The target is a putative zinc ribbon domain-containing protein from Bacilli.

Target sequence: MAKTPQCQSCGMPMNKPEEFGTEKDGTRSEKFCLKCYENGEWTNPDATFDEFYEISLKGFQESDMSKVGKFFLNKMYTKKFLKKLERWR

Starting nanobody, numbered sequentially along the chain: QLQLVESGGGLVQAGGSLRLSCTASGSVDSAGWFRQGPGKEREFVAVIYWLDGKTYYVDSVKGRFTISRDNAKNTLYLQMNSLKSEDTAVYYCAAMSMSGLHKVYWGKGTRVTVSS

Predicted complex (target, then binder):
């Protein structure tokens, strides 16, 4: 990967080991972030794709991202983008 | 590390035209132009989104400025027509990719001066 790994559920970049989720045996996931994947399971297993999209978008909008970053993200963070990630293919 | 390099700034008479260019060292998913006039804060000018090709402009430049891109050259353009003295500013290219959702990349800027 030429860049920081990106969560294959929500798109969040994972820069630090603790940002990766965990497998059932406690080892770090290679693909999913802590907020999406814990103990070998989805943290939101009952959410539909549409529900997950709204929750995830809101999370980015409420983060400490810069105003310019949120400005760009509001149009880029689409259902089409999420459908490209491994979880939603 | 994504790098953005602007060019095309200069001195132009009111009513004239300039075309700014911004070349990216890698792929981007959205990019735009911001400007900072003397004694002012940096303000949004125009943005284009790669996914759907949609563009958005600040009201003061609508009908005069056109943002566009050339994917083969990884280059963003701002065509500025009917320039006014109020358009005098340092123009900055900014971009984001979906692989770097937390980070906005900025160019060093190119100066545009519109004289009477």
């Amino acid at each position: 990967m030429a860049k920081t790994p990106q969560c294959q559920s929500c798109g969040m970049p994972m820069n630090k080991p603790e940002e990766f989720g965990t497998e059932k045996d406690g080892t770090r996931s290679e693909k999913f972030c802590l907020k999406c994947y814990e103990n070998g399971e989805w943290t939101n297993p009952d959410a539909t794709f549409d529900e997950f999209y709204e929750i995830s978008l809101k999370g980015f909008q409420e983060s400490d991202m810069s105003k310019v970053g949120k400005f760009f993200l509001n149009k880029m963070y689409t259902k089409k983008f999420l459908k490209k990630l491994e979880r939603w293919r | 590390q994504l790098q953005l390099v602007e060019s095309g700034g200069g001195l132009v008479q009111a009513g004239g035209s300039l075309r700014l260019s911004c070349t990216a060292s890698g792929s981007v998913d959205s990019a735009g132009w911001f400007r900072q006039g003397p004694g002012k804060e940096r303000e949004f000018v125009a943005v284009i989104y790669w996914l759907d090709g949609k563009t958005y402009y600040v009201d003061s430049v609508k009908g005069r400025f056109t943002i566009s891109r050339d994917n083969a050259k990884n280059t963003l353009y701002l065509q500025m027509n009917s320039l006014k003295s109020e358009d005098t500013a340092v123009y900055y290219c900014a971009a984001m990719s979906m692989s770097g959702l937390h980070k906005v990349y900025w160019g060093k800027g190119t100066r545009v001066t519109v004289s009477s």

All structures and outcomes here are computed rather than measured, with changes in binding reflecting how a structure prediction model scores each variant's interface.

What happens when the starting nanobody receives S30R/Y56N/H102V?

Result: The variant ranks far worse than the start, which remains the incumbent. In the starting binder, S30 rests against target F72 and M76, Y56 lies along target K75 and hydrogen bonds to it, and H102 touches target P13. The variant cannot be placed reliably on the target, so its contacts are unknown, and no single replacement can be blamed.

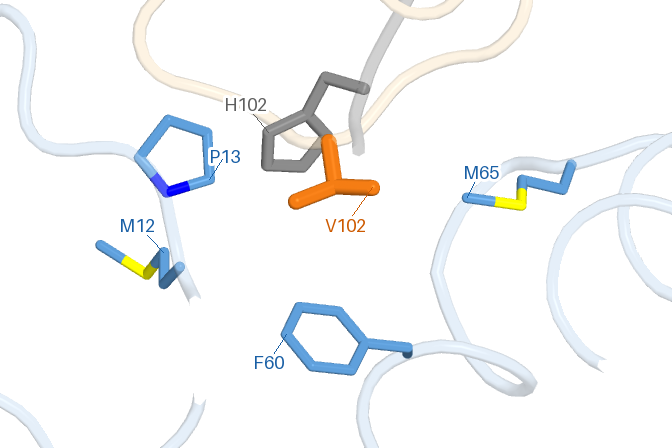
H102V is shown near target M12, P13, F60 and M65, with the old side chain gray, the new one orange and target residues blue. Only one of the repeated predictions is pictured each time, with dashes for its possible hydrogen bonds; the text follows the consensus of the predictions, so the two can differ.

How does the binder fare with Y49G?

Result: It is inferior by the score. The tyrosine hydrogen bonds to the backbone of target F71 and covers F72, K75 and M76 on a target helix. The glycine variant's pose is uncertain, but removing the side chain presumably gives up those contacts with nothing in return.

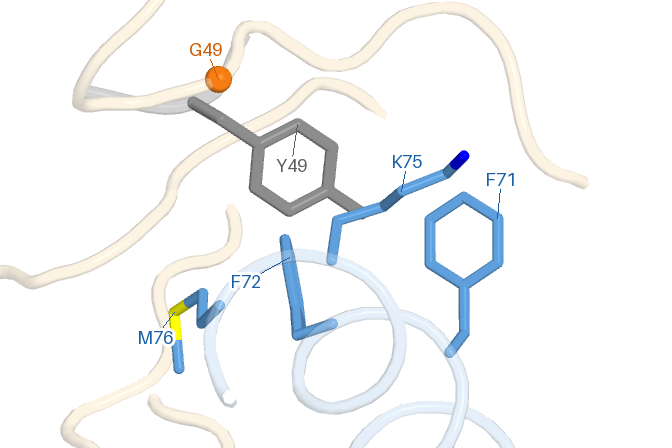
Y49G is overlaid on the earlier design's pose, beside target F71, F72, K75 and M76.

What does shortening a methionine with M98A do?

Result: The calculation strongly disfavors it. Binder M98 leans on target M76 and F81, while its backbone hydrogen bonds to target Q6. No dependable pose emerges for the variant. Alanine could in principle keep the backbone bond, so the likely cost is the long nonpolar side chain.

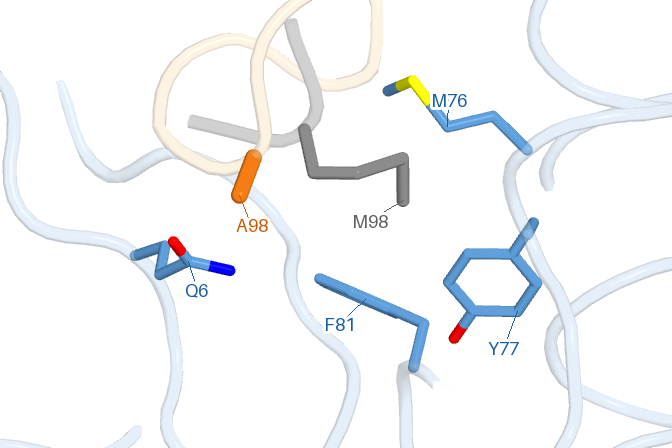
M98A appears with target Q6, M76, Y77 and F81.

What about an aromatic ring at that position, as part of M98F/S99G/V104K?

Result: This combination ranks far worse, and its placement is unresolved. Besides altering M98, it replaces binder S99, which only grazes target Q6 and P13, and puts a charge where binder V104 meets target V68 and F72. Lysine may suit that nonpolar patch poorly, or the rigid ring may not fit, but the effects cannot be separated.

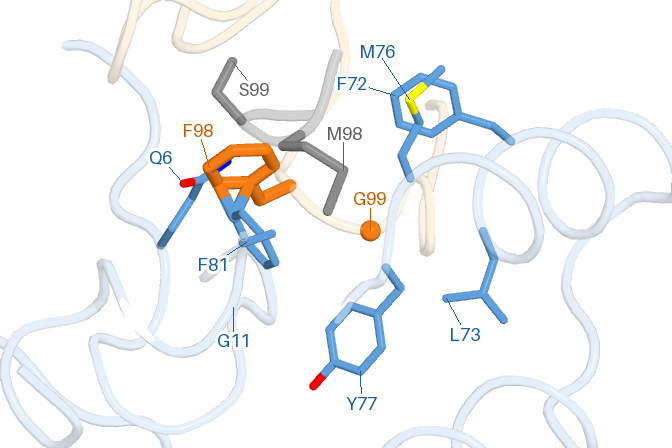
M98F and S99G are shown among target residues including Q6, L73, M76 and F81.

How does removing a hydroxyl with Y49F affect the design?

Result: The ranking is about the same, and the incumbent stays. Binder F49 still lies against target K75 and M76, but loses the contact with F72 and the hydrogen bond to the F71 backbone. Among other losses, binder Y56 no longer hydrogen bonds to target K75. Neither bond seems to contribute much in this pose.

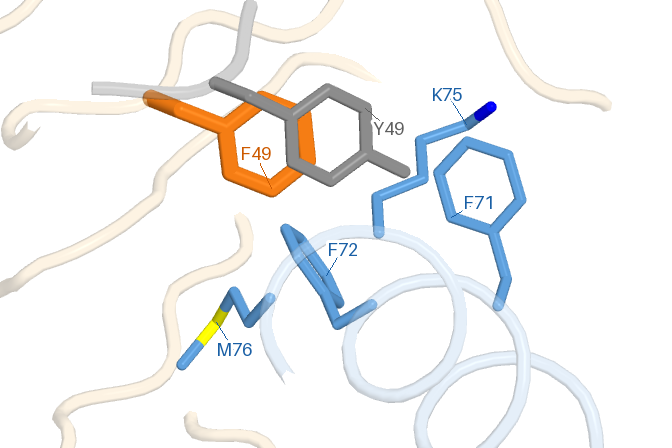
Y49F sits beside target F71, F72, K75 and M76.

What follows from adding a positive charge with S97K?

Result: The calculation has no real preference, so serine is kept. Either residue merely brushes target M76, which may explain the tolerance. The hydrogen bonds from binder Y49 and Y56 disappear here too, again without an evident cost.

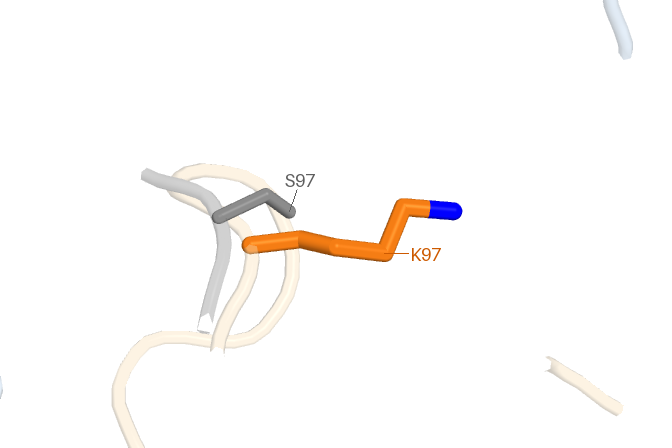
S97K is shown with no target residue close enough to be drawn.

How does S30V compare with the incumbent?

Result: It is superior by the score and becomes the new incumbent. Valine touches target F72 and M76 just as serine does, but its small nonpolar side chain probably matches them better than a hydroxyl. Nearby, binder Y49 trades its packing against target F72 for a hydrogen bond to that residue's backbone, and binder M96 leaves target G69 and M76 for L73.

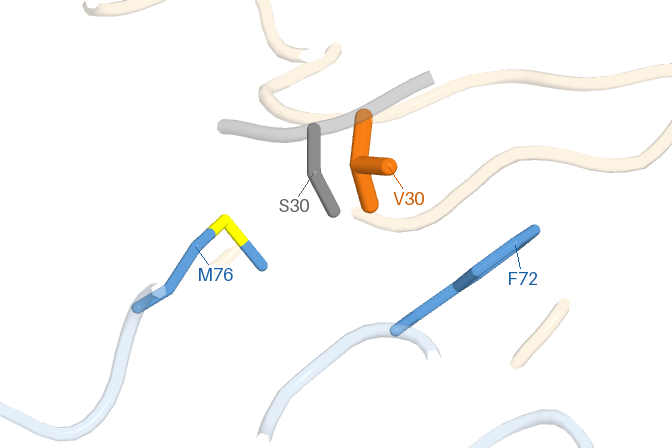
S30V faces target F72 and M76.

What if the same position grows further, with V30Y?

Result: The replacement is computed to be highly unfavorable, and V30 stays. The prediction offers no trustworthy pose for tyrosine. Together with the earlier variant containing arginine here, this suggests that room beside target F72 and M76 is limited.

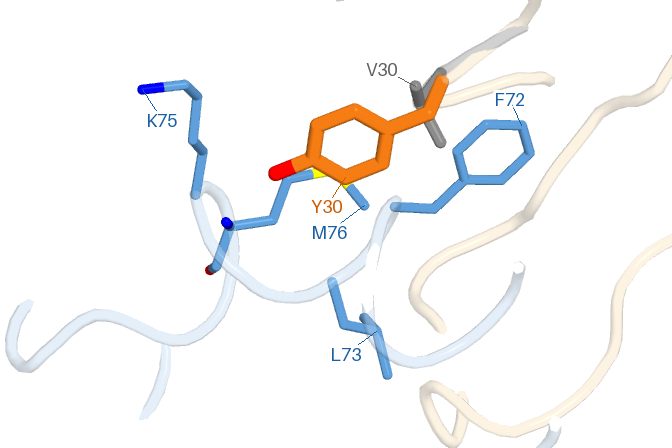
V30Y is overlaid on the earlier design's pose, near target F72, L73, K75 and M76.

Where does a short polar side chain, introduced by Y49N, leave the design?

Result: The variant ranks far better and takes over as incumbent. Tyrosine's hydrogen bonds to the backbone of target F71 and F72 give way to an asparagine bond to the backbone of K75, and the binder shifts position. Binder L51 now lies against target K80, F81 and K84, while the links from binder M98 to target Q6 and from binder H102 to target P13 are lost. Since glycine ranks worse, albeit before S30V, smallness alone is an unlikely explanation. A short side chain that also hydrogen bonds may be what supports the new pose.

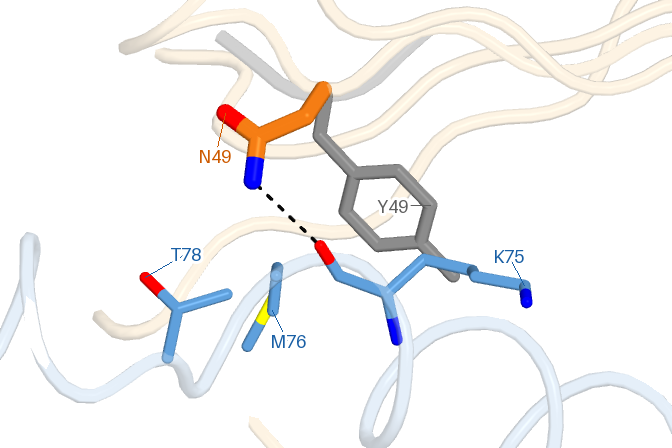
Y49N is shown with target K75, M76 and T78, the old binder superimposed on the new pose.

What is the effect of removing a side chain with L101G?

Result: The variant is about level by the score and is not carried forward. Binder L101 contacts target F60 and M65, whereas glycine only skims P13. Binder H102 regains its contact with target P13, which may offset the loss.

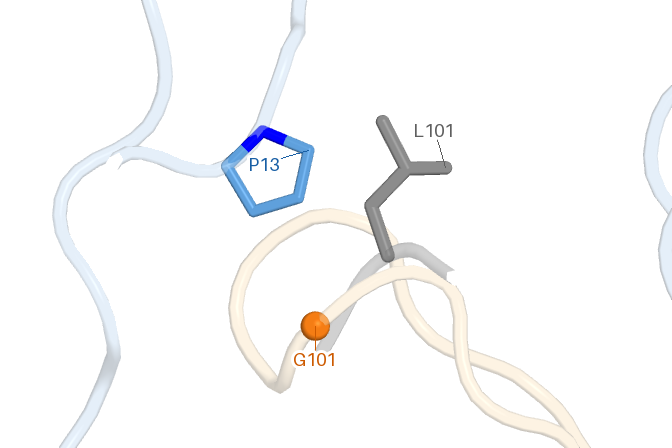
L101G is shown near target P13, the old binder superimposed on the new pose.

How does the calculation judge L51D/G100L/L101N?

Result: It favors this variant, which becomes the incumbent. Binder D51 gives up leucine's contact with target F81 but forms salt bridges with K80 and K84, a natural pairing for an acidic side chain. Where binder G100 has no lasting contact, L100 reaches target M1 and hydrogen bonds through its backbone to T4. Binder N101 lets go of target F60 and M65 and scarcely meets P13 and N15. Both the salt bridges and the new loop contacts could contribute, and neither is tested alone.

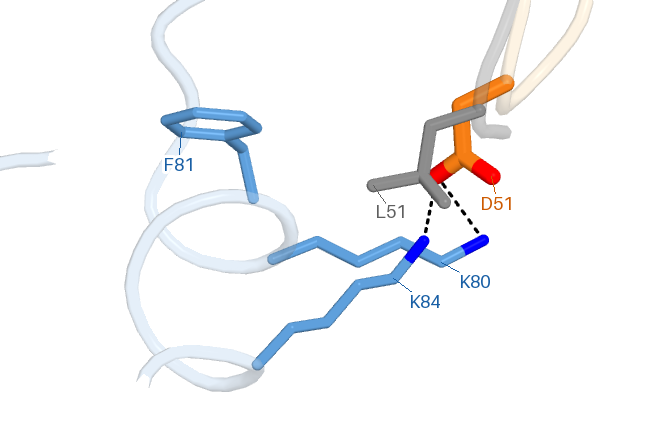
L51D is drawn with target K80, F81 and K84.

What comes of combining N49Q/M96T/L100V?

Result: The variant is far inferior by the score, with no reliable pose to inspect. Glutamine lengthens the side chain that bonds to the target K75 backbone, threonine shortens the one spanning target F72, L73 and M76, and valine trims the one touching target M1. A mismatch in reach at any of these sites could be responsible.

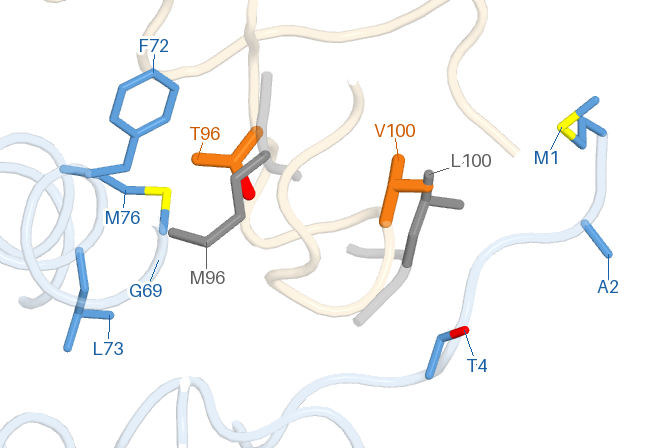
M96T and L100V appear with target residues including M1, T4, F72, L73 and M76.

How does the binder's loop respond to L100P?

Result: Its rank hardly moves, and leucine is retained. Proline exchanges the contact with target M1 for one with T4, and the backbone hydrogen bond moves from T4 to target N15. Binder M96 also picks up target M65 and G69. The loop appears to have alternative arrangements of similar value.

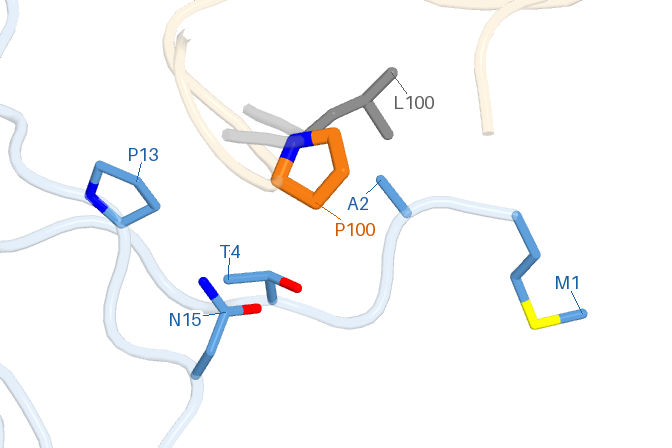
L100P is shown with target M1, A2, T4, P13 and N15.

What does a larger nonpolar side chain do in V104W?

Result: The calculation disfavors it heavily. Binder V104 nestles against target V68 and F72, whereas the tryptophan variant finds no convincing placement. Crowding against the helix is a plausible cause, and would also fit the earlier variant carrying a long lysine here.

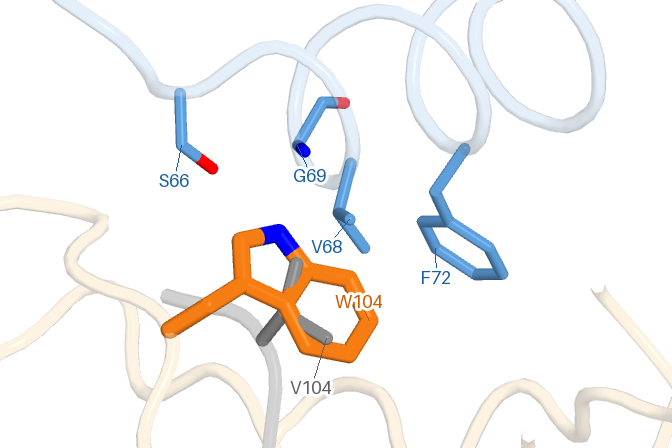
V104W is drawn beside target S66, V68, G69 and F72.

Where does D29S/A31S/M96Q rank?

Result: It ranks far worse than the incumbent. Binder S29 largely loses aspartate's contact with target M76, and position 31 remains at the fringe of target F72. Binder Q96 still touches target F72 and hydrogen bonds to the L73 backbone, but lacks methionine's packing against L73 and M76. Binder M98 also leaves target F60 and L73 for F81. Lost nonpolar contact probably outweighs the new bond, although no replacement is isolated.

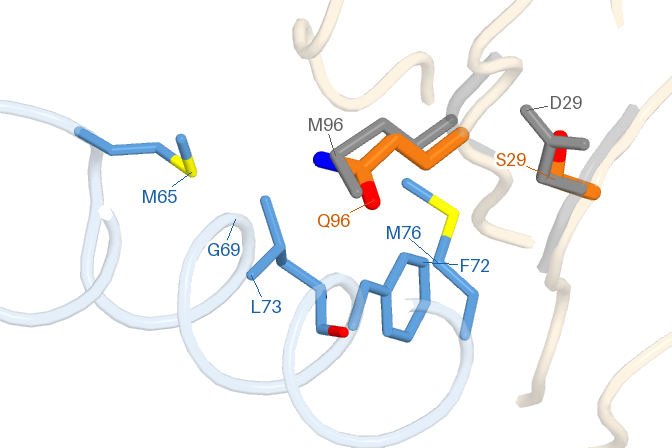
M96Q and D29S are shown with target M65, G69, F72, L73 and M76.

What happens when Y56D introduces a negative charge?

Result: The replacement is computed to be roughly neutral, so tyrosine stays. Packing between the ring and target K75 gives way to a salt bridge with the same lysine, which binder V47 now touches too. These ways of engaging K75 seem about equivalent, so a new salt bridge need not improve predicted binding.

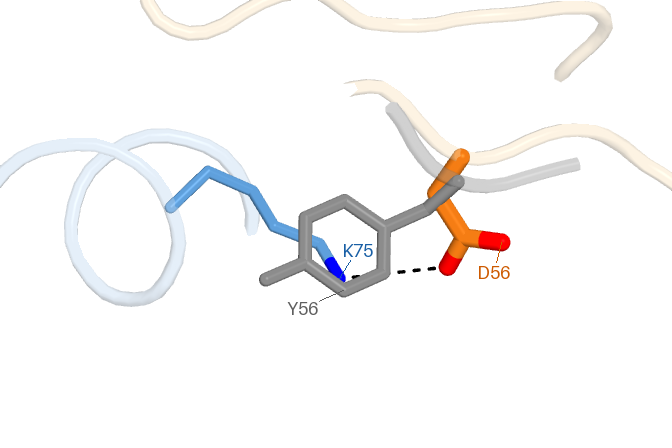
Y56D is shown next to target K75.

The best design overall carries S30V/Y49N/L51D/G100L/L101N. It ranks far better than the start, and its interface is predicted with confidence.

Final sequence: QLQLVESGGGLVQAGGSLRLSCTASGSVDVAGWFRQGPGKEREFVAVINWDDGKTYYVDSVKGRFTISRDNAKNTLYLQMNSLKSEDTAVYYCAAMSMSLNHKVYWGKGTRVTVSS

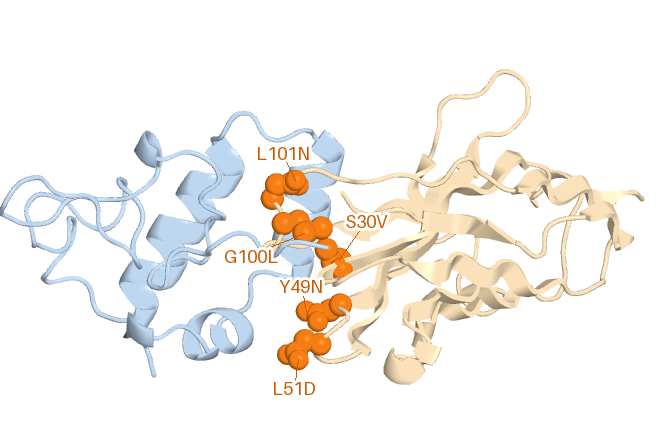
The whole final complex shows the target in pale blue and the binder in pale orange, with side chains that differ from the start as orange spheres.

Against this target, the predictions favor a largely nonpolar binder surface over the helical residues V68, F71, F72, L73 and M76. Binder V30, M96 and V104 supply it, alongside the untested F34, F44, V47, A94 and W106, while M98 extends it to target P13 and F60. Compact nonpolar side chains appear to suit positions 30 and 104, and long, flexible ones 96 and 98.

Around that core, the predictions favor asparagine at binder position 49, bonded to the target K75 backbone. They also favor, as a set, an aspartate at 51 facing target K80 and K84, a leucine at 100 beside the target's N terminus and an asparagine at 101. Binder positions 56, 97, 100 and 101 each tolerate the single replacement tried. The calculations argue against bulky side chains at 30 or 104, glycine at 49 and alanine at 98. Less certainly, since the evidence comes from combined replacements, they also argue against polar or charged side chains at 96 and 104.